We started with a nanobody, a single antibody domain, sitting against a GCN5-related N-acetyltransferase from Pseudopedobacter, or possibly just one domain of that enzyme. Every structure and effect here is a model's prediction, plausible but never checked by measurement.

The target sequence: MDIQKVNNAAHPFFDEFWQVYNDSFPQEEKRNVLQQTEIFSKPEYSLDIYLEEGALKGFLAYWSFPNFIFIEHLAITKSGQGKGLGNIILSDFINEHDLPIILEIEHPKDETCVRRLRFYERVGFKNNTYRHYQPAFIKGNAPLSLTILSYPNPISEKLYLGFCKLQQEIVMNHEN

The starting nanobody: EVQLVESGGGLVQAGGSLRLSCVASGIIFDMEYLAWYRQPPGNERDWVATIGESFTYYADSVKGRFTVSRDNAKNTLYLQMNSLEPEDTATYYCWDYDNNIWGQGTLVTVSS

Folding the sequences together gives this model.
């Protein structure tokens, strides 16, 4: 499986990535195209796409900070599903990084959300009991209540508050 | 086939406690992800808590007051409800993700 970094909207696979991105997440959990183009210029942001025989199979969007990594979006295409690809991508990512990894999921309130929880727990992610709200991507929208998971251990309150600050000031800081 | 039966509901005064049970019966090979929901009178069913492989997850409205536990030897899921409020009045249901089976519910009434 071939891995490529997407650094800007001119990348040959950007349009295919963007279609999968829009299909994979609800409006309140994702950026518009102007915001996405904007964040490519931020040195902390990375977008990895996963290709098999020239076809997009998934992507991993993440932010690298000095004390932790934040996985913002992980998605597998319909053609990539059913093959354990999400586990392979996430396990390989974990093995390549020495820092704590933080991510957000919807509360496990229905079948789809429990399936996602099960996926992360089986990889080894741990629960955190903080009452967490993700800042809205679009100015004026309400924050989103989410569950915080982390690898390999629950995060300290100090690290959690640092994550919240960077999420607000860098991750969610858009001109558009 | 798995069947789930809730029990332990009843009338309790505000500030009181109740312990609900959800007993699973039938042929079960896997019952790892279980949840509690509640349906207030005239309202939609709301998520209360989910027990996973290593951790339990709670709705914000019940954190610190409700505790989920299980006894695998008895195939039983529990919900310990403390510091009950009138807003906790509902029919409580258990749900088994692995088998996609719901219980029939048990009514909890919290009087002011």
């Amino acid at each position: 499986m071939d891995i490529q970094k997407v650094n800007n909207a001119a990348h040959p696979f950007f349009d295919e990535f963007w279609q999968v991105y829009n299909d994979s997440f609800p409006q309140e959990e994702k950026r518009n195209v102007l915001q996405q183009t904007e964040i490519f210029s931020k040195p902390e942001y990375s977008l990895d796409i996963y290709l098999e025989e020239g076809a997009l199979k998934g992507f991993l969007a993440y932010w690298s900070f000095p004390n932790f990594i934040f996985i913002e979006h992980l998605a597998i295409t319909k053609s990539g599903q059913g093959k354990g690809l999400g586990n392979i991508i996430l396990s390989d990512f974990i093995n390549e990084h020495d820092l704590p990894i933080i991510l957000e999921i919807e509360h496990p309130k229905d079948e789809t959300c429990v399936r996602r929880l099960r996926f992360y727990e089986r990889v080894g992610f741990k629960n955190n009991t903080y009452r967490h709200y993700q800042p809205a991507f679009i100015k004026g929208n309400a924050p989103l209540s989410l569950t915080i998971l982390s690898y390999p251990n629950p995060i300290s309150e100090k690290l959690y508050l640092g994550f919240c600050k960077l999420q607000q000031e860098i991750v969610m800081n858009h001109e558009n | 086939e798995v069947q789930l039966v809730e029990s332990g509901g009843g009338l309790v005064q505000a500030g009181g406690s109740l312990r609900l049970s959800c007993v699973a019966s039938g042929i079960i090979f896997d019952m790892e992800y279980l949840a509690w929901y509640r349906q207030p009178p005239g309202n939609e069913r709301d998520w209360v808590a989910t027990i996973g492989e290593s951790f339990t997850y709670y709705a914000d409205s019940v954190k610190g007051r409700f505790t989920v536990s299980r006894d695998n030897a008895k195939n039983t899921l529990y919900l310990q409800m403390n510091s009950l409020e009138p807003e906790d009045t509902a029919t409580y249901y258990c749900w088994d993700y692995d088998n996609n089976i719901w219980g029939q519910g048990t009514l909890v009434t919290v009087s002011s």

Residues are numbered sequentially along each chain, without an antibody scheme. The nanobody's Y33, W95 and Y97 lay along a target helix running through E111, V114, R118 and E121, while its framework residues Y37 and W47 met the target loop around P108 and K109. Its Y57 reached from that loop to the helix, and its E32 and E53 formed salt bridges with the target's R122.

Each trial made a few swaps in the template, meaning the best design so far. Swapped positions always belong to the nanobody, and the residues they touch to the target.

With F55S, Y57S and W95M applied in the first trial, predicted binding was greatly reduced. F55 had rested on K126 and N127, Y57 had covered P108 and L117 and hydrogen-bonded to E121, and W95 had lain against D110, E111 and V114. The variant had no reliable placement. Removing so much aromatic surface at once was probably too costly, and we kept the starting design.

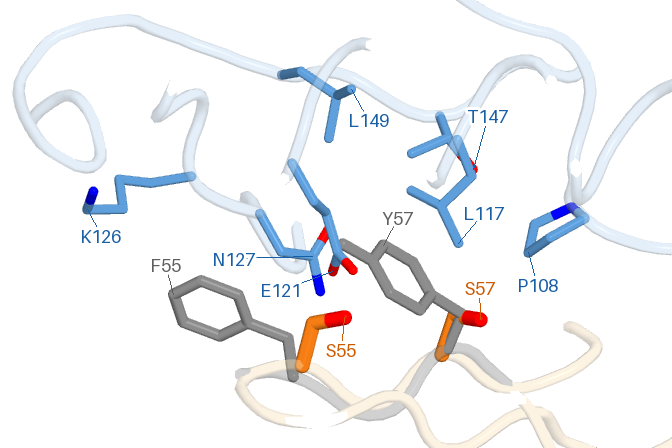
Y57S and F55S laid onto the earlier pose near P108, L117, E121 and N127, with old side chains gray, new ones orange and target residues blue. These views use one predicted model apiece and draw its polar contacts as dashes; the text goes by what most predictions agree on, which may be fewer bonds.

Edited by E32D, S54T and Y97F, the nanobody was expected to bind more strongly. The shorter D32 gave up the salt bridge to R122, and T54 only grazed E121, as the serine had. F97, lacking the hydroxyl, kept E111, V114 and R115 and added R118. Elsewhere, the nanobody's D98 paired with R118 and its K63 hydrogen-bonded to the backbone of T129. These gains apparently outweighed the lost bridge, and all three swaps entered the template.

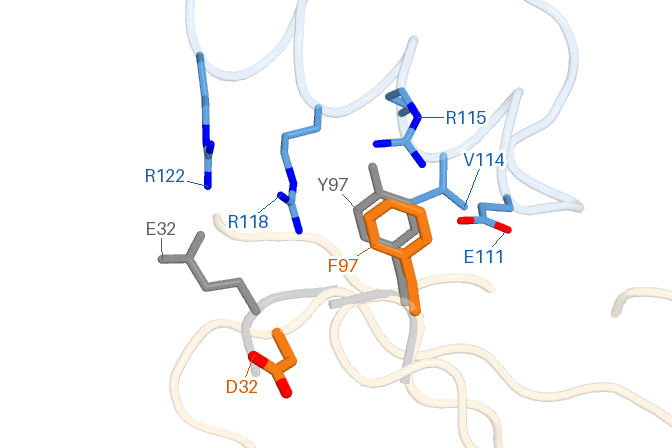
Y97F and E32D, with target residues E111, V114, R115, R118 and R122.

Predicted affinity for the Y33W, E53K and F55V variant went down sharply, and the model could not place it with confidence. Y33 had lain across V114, L117 and R118 with a hydrogen bond to E121, which a bulkier tryptophan might not reproduce. Lysine put a positive charge where E53 had paired with R122, and valine removed the ring beside K126. Any of these could have hurt, and none was kept.

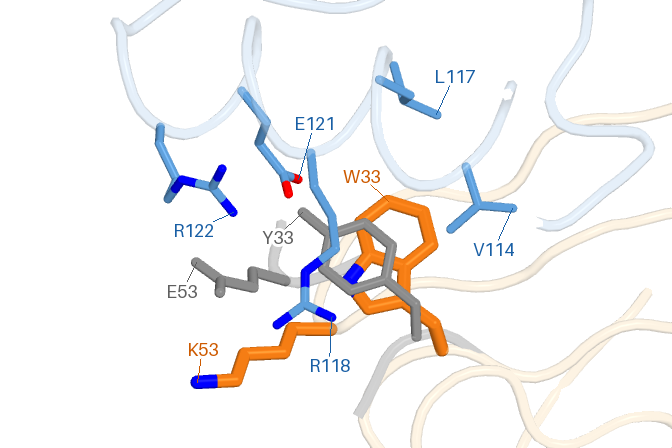
Y33W and E53K, with target residues V114, L117, R118, E121 and R122.

With E53P and F55G applied, binding was presumably enhanced. Both swaps gave up contacts, E53's with R122 and F55's with K126 and N127, and the new residues merely brushed E121. Between them, however, T54 gained a hydrogen bond to E121. Proline restricts a backbone and glycine permits tight turns, so the pair may have reshaped CDR2, and it also removed a negative charge near E121. This became the template.

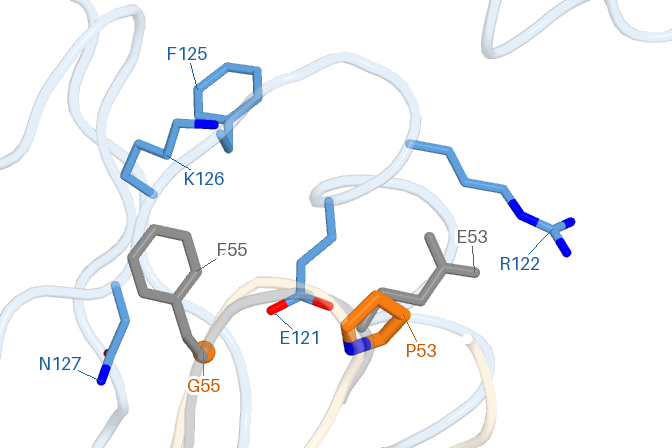
F55G and E53P, with target residues E121, R122, K126 and N127.

When we added I28T, F29I and G52S, the model expected tighter binding. Positions 28 and 29 in CDR1 made no lasting contact before or after. G52 had hardly reached E121, whereas serine offered the carboxylate a hydrogen bond. That was the visible gain, although the CDR1 swaps could have contributed indirectly, and we carried all three forward.

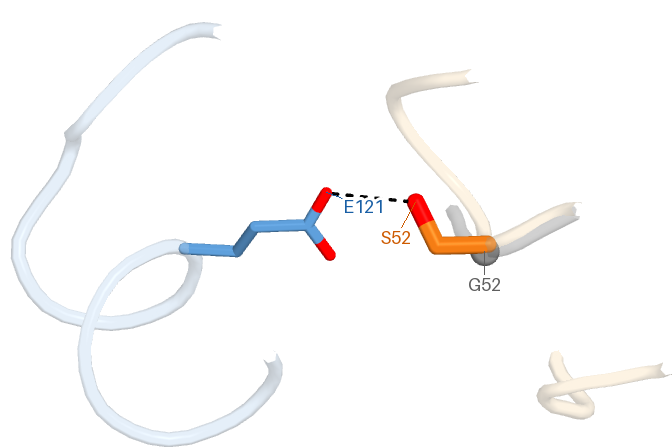
G52S beside the target's E121.

Computed affinity for the Y57I and F97Y variant went down. Isoleucine still touched P108, L117 and N127, but lost T147 and, having no hydroxyl, the hydrogen bond to E121. Tyrosine at 97 no longer touched R118, and D98's salt bridge to that arginine vanished too. A new contact from the nanobody's K63 to R131 evidently did not compensate, so the template stayed.

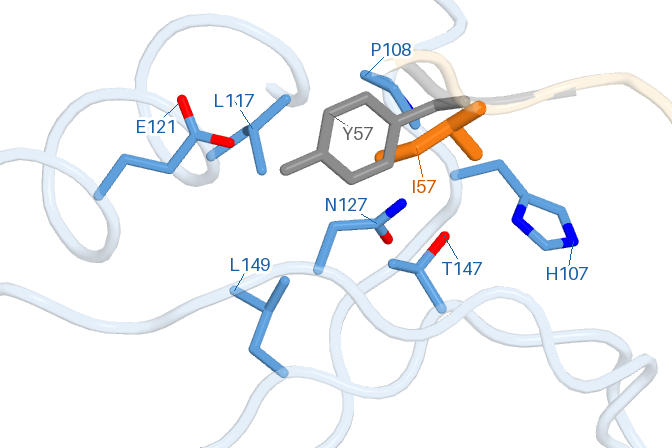
Y57I among target residues P108, L117, E121, N127 and T147.

With S52G, T56N and F97V applied, predicted binding was roughly maintained. Glycine lost the hydrogen bond to E121, while N56 kept the backbone bond to N127. Valine held E111 and V114 but fell short of R115 and R118. Elsewhere, Y57 settled against E121, while W47 lost its bond to P108 and W95 its contact with E111. The contacts did not explain why these losses cost so little, and we left the template unchanged.

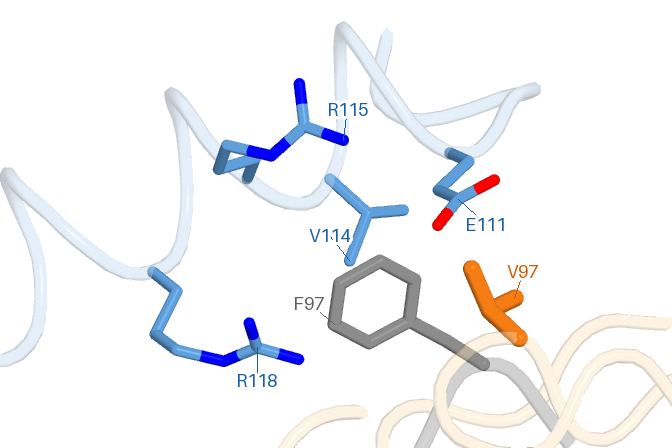
F97V, with target residues E111, V114, R115 and R118.

Given T50M, Y57W and F97K, the nanobody was predicted to bind far less strongly, and no dependable pose emerged. T50 had sat on P108 and hydrogen-bonded to its backbone, and methionine has no hydroxyl to offer. Tryptophan added bulk at the same proline, and lysine put a positive charge where F97 had met R115 and R118. Crowding and repulsion were both plausible, and the swaps were dropped.

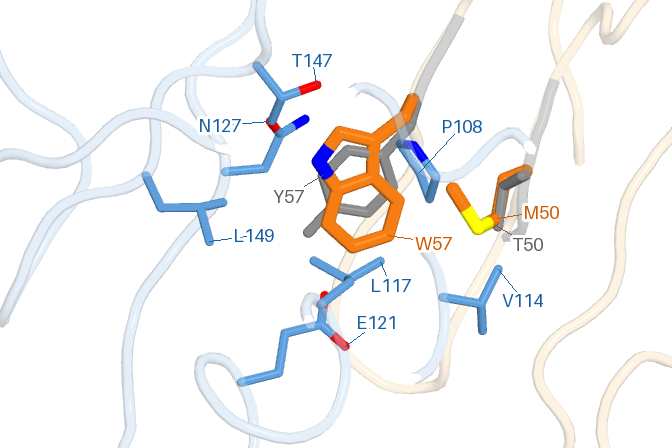
Y57W and T50M laid onto the earlier pose, near P108, V114, L117 and E121.

Predicted affinity for the T50I, S52T and Y57W variant fell steeply. I50 touched P108 and V114 but lost the hydrogen bond to the P108 backbone, while T52 still bonded to E121. W57 covered the same residues as tyrosine, yet its hydrogen bond went to N127 instead of E121, and T56 lost its own bond to N127. Extra nonpolar contact seemed a poor substitute for well-placed hydroxyls, and the template stood.

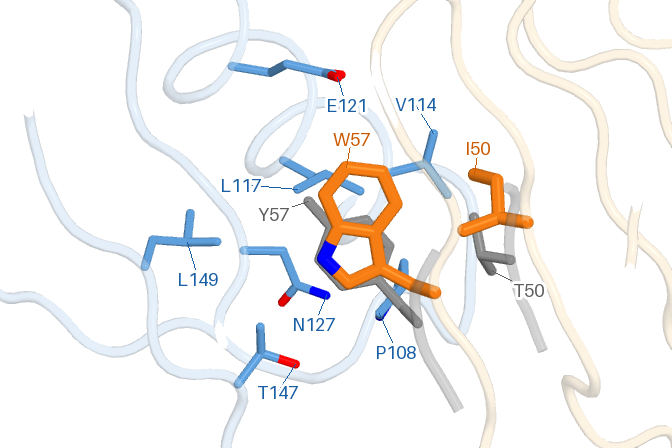
Y57W and T50I, with target residues P108, V114, L117, E121 and N127.

With Y33W, T50F and F97Q applied, modelled binding was much reduced. Larger rings replaced both Y33 on the helix and the small threonine against P108, while a polar amide replaced F97's ring over V114. The model found no convincing arrangement, so crowding remained only a guess, and we kept none of these swaps.

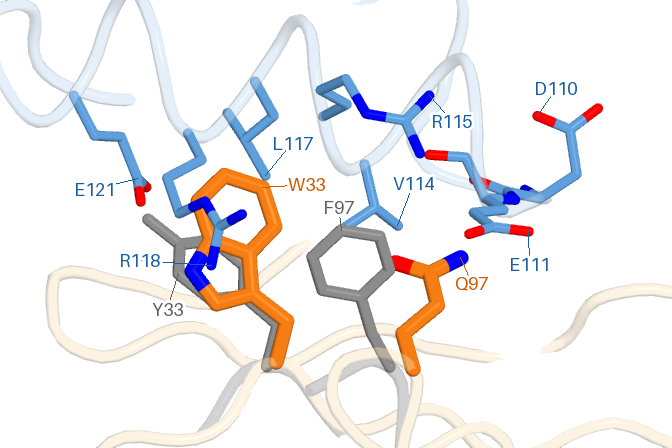
Y33W and F97Q laid onto the earlier pose, near E111, V114, R118 and E121.

Edited by S52N, T56I and F97W, the nanobody was expected to bind much more weakly. S52 had bonded to E121, T56 to N127 through its backbone, and F97 had fitted along the helix. Every replacement was larger, perhaps too large, but with no trustworthy pose we could not tell which mattered. The template was retained.

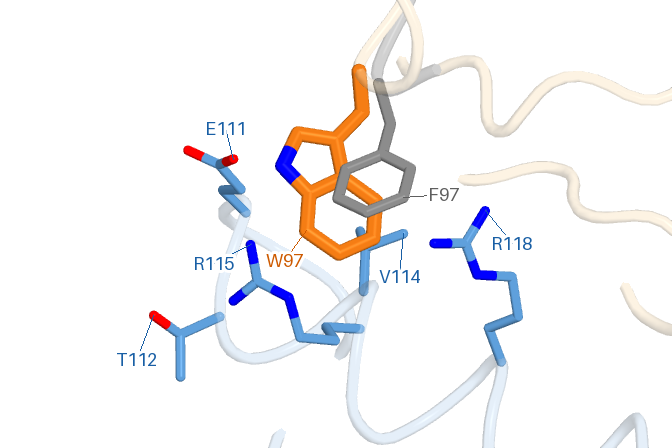
F97W laid onto the earlier pose, near E111, V114, R115 and R118.

Predicted affinity for the T28I, I29S and P53E variant went down. None of these positions held a steady contact before or after, and the restored glutamate did not recover its salt bridge to R122. The contacts therefore offered no explanation, though a change in loop shape was possible. We set the variant aside.

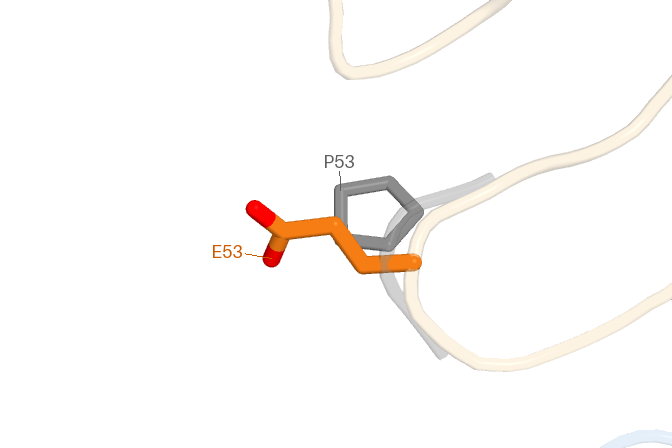
P53E, with no target residue close enough to be drawn.

With S52L, Y57S and F97K applied, binding was presumably far weaker, and the pose was uncertain. Leucine put a nonpolar group where serine had bonded to E121, serine at 57 removed the ring covering P108 and L117, and lysine at 97 stood to meet the arginines. The template was unchanged.

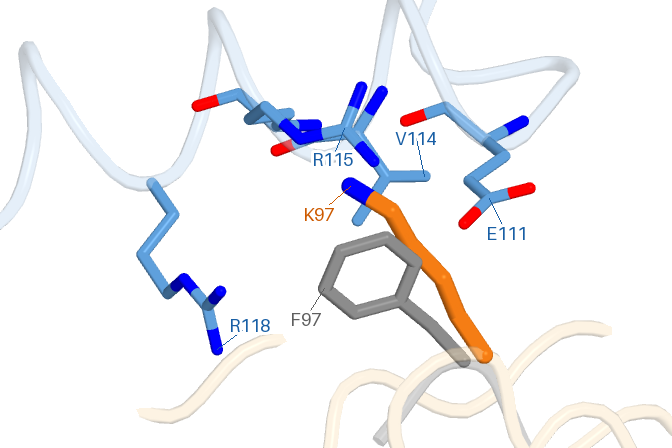
F97K laid onto the earlier pose, near E111, V114, R115 and R118.

Given Y33Q, W95Y and F97E, the nanobody was predicted to bind far less strongly. Y33 and F97 had both covered V114, and W95 had touched E111. Glutamate might have suited the arginines, but it could also have repelled E111, and losing both rings probably left V114 poorly covered. The model reached no firm placement, and nothing was carried forward.

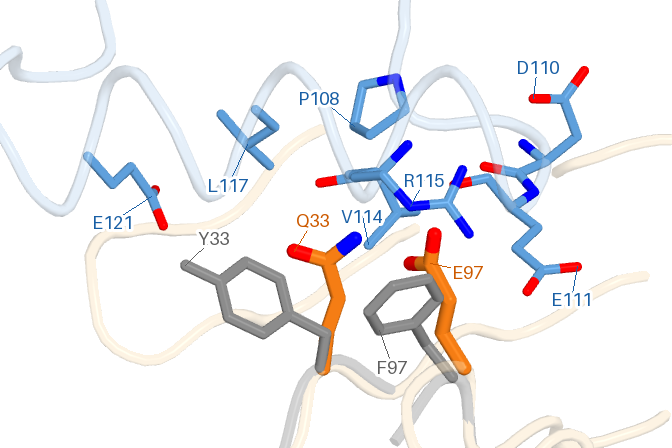
Y33Q and F97E laid onto the earlier pose, near E111, V114, L117 and E121.

Computed affinity for the Y33D, W95F and F97I variant dropped a long way, with no reliable pose. Aspartate replaced the ring on V114 and L117 and brought a like charge toward E121, while the other swaps shrank the side chains against E111. Since valine at 97 had been tolerated, Y33D looked a likelier cause than F97I, though it was not tested alone. We kept the template.

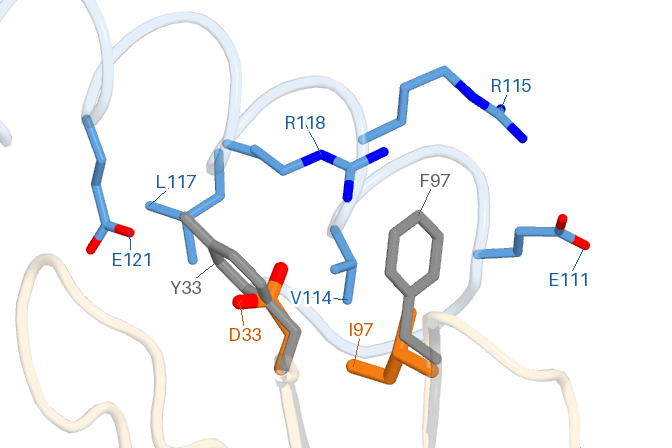
F97I and Y33D laid onto the earlier pose, near V114, L117, R118 and E121.

With Y33N, Y57E and F97K applied, predicted binding was greatly reduced, and the nanobody could not be confidently placed. Both tyrosines that had covered L117 and bonded to E121 were gone, one replaced by an acid likely to repel E121, and lysine replaced the ring beside R115 and R118. These swaps were discarded.

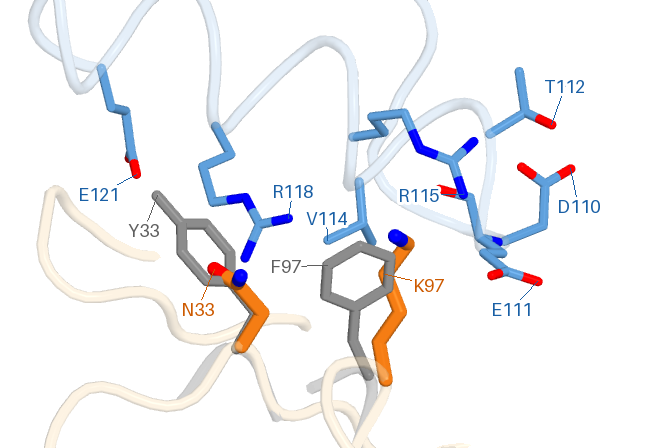
F97K and Y33N laid onto the earlier pose, near V114, R115, R118 and E121.

The best design overall was the template from the fifth trial, carrying I28T, F29I, E32D, G52S, E53P, S54T, F55G and Y97F. It had a confidently modelled interface and was predicted to bind far better than the start.

Its sequence: EVQLVESGGGLVQAGGSLRLSCVASGITIDMDYLAWYRQPPGNERDWVATISPTGTYYADSVKGRFTVSRDNAKNTLYLQMNSLEPEDTATYYCWDFDNNIWGQGTLVTVSS

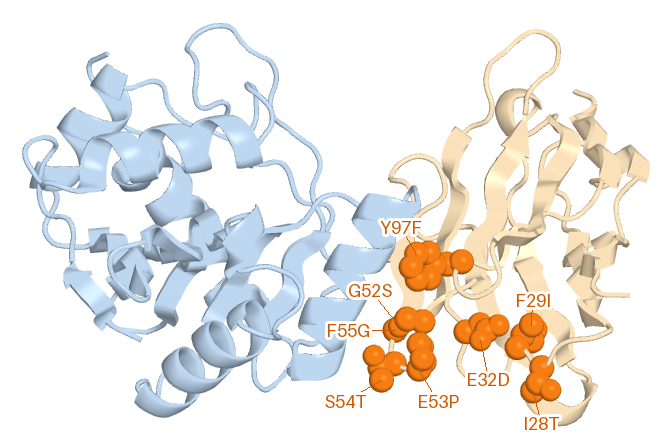
The final complex, with the target pale blue, the nanobody pale orange and side chains that differ from the start shown as orange spheres.

So what did this target want? The predictions favored tyrosines at nanobody positions 33 and 57, with rings covering the target's V114, L117 and P108 and hydroxyls reaching its E121. They favored small hydroxyl residues nearby: T50 for the P108 backbone, and S52 and T54 for E121, although the bond from 52 appeared dispensable. P53 and G55 were preferred as a pair over direct contacts with R122 and K126.

At nanobody position 97 they favored a nonpolar side chain of moderate size: phenylalanine, with D98 paired to the target's R118, or valine in one combination. W95 stayed against the target's E111, and the framework's Y37, W47, D60 and K63, never varied, held the target loops around P108 and R131.

The predictions argued against replacing either tyrosine or W95, adding bulk at 50 or 52, and putting a charge, an amide or tryptophan at 97. Because swaps always came in groups, those cautions applied most firmly to the combinations tried.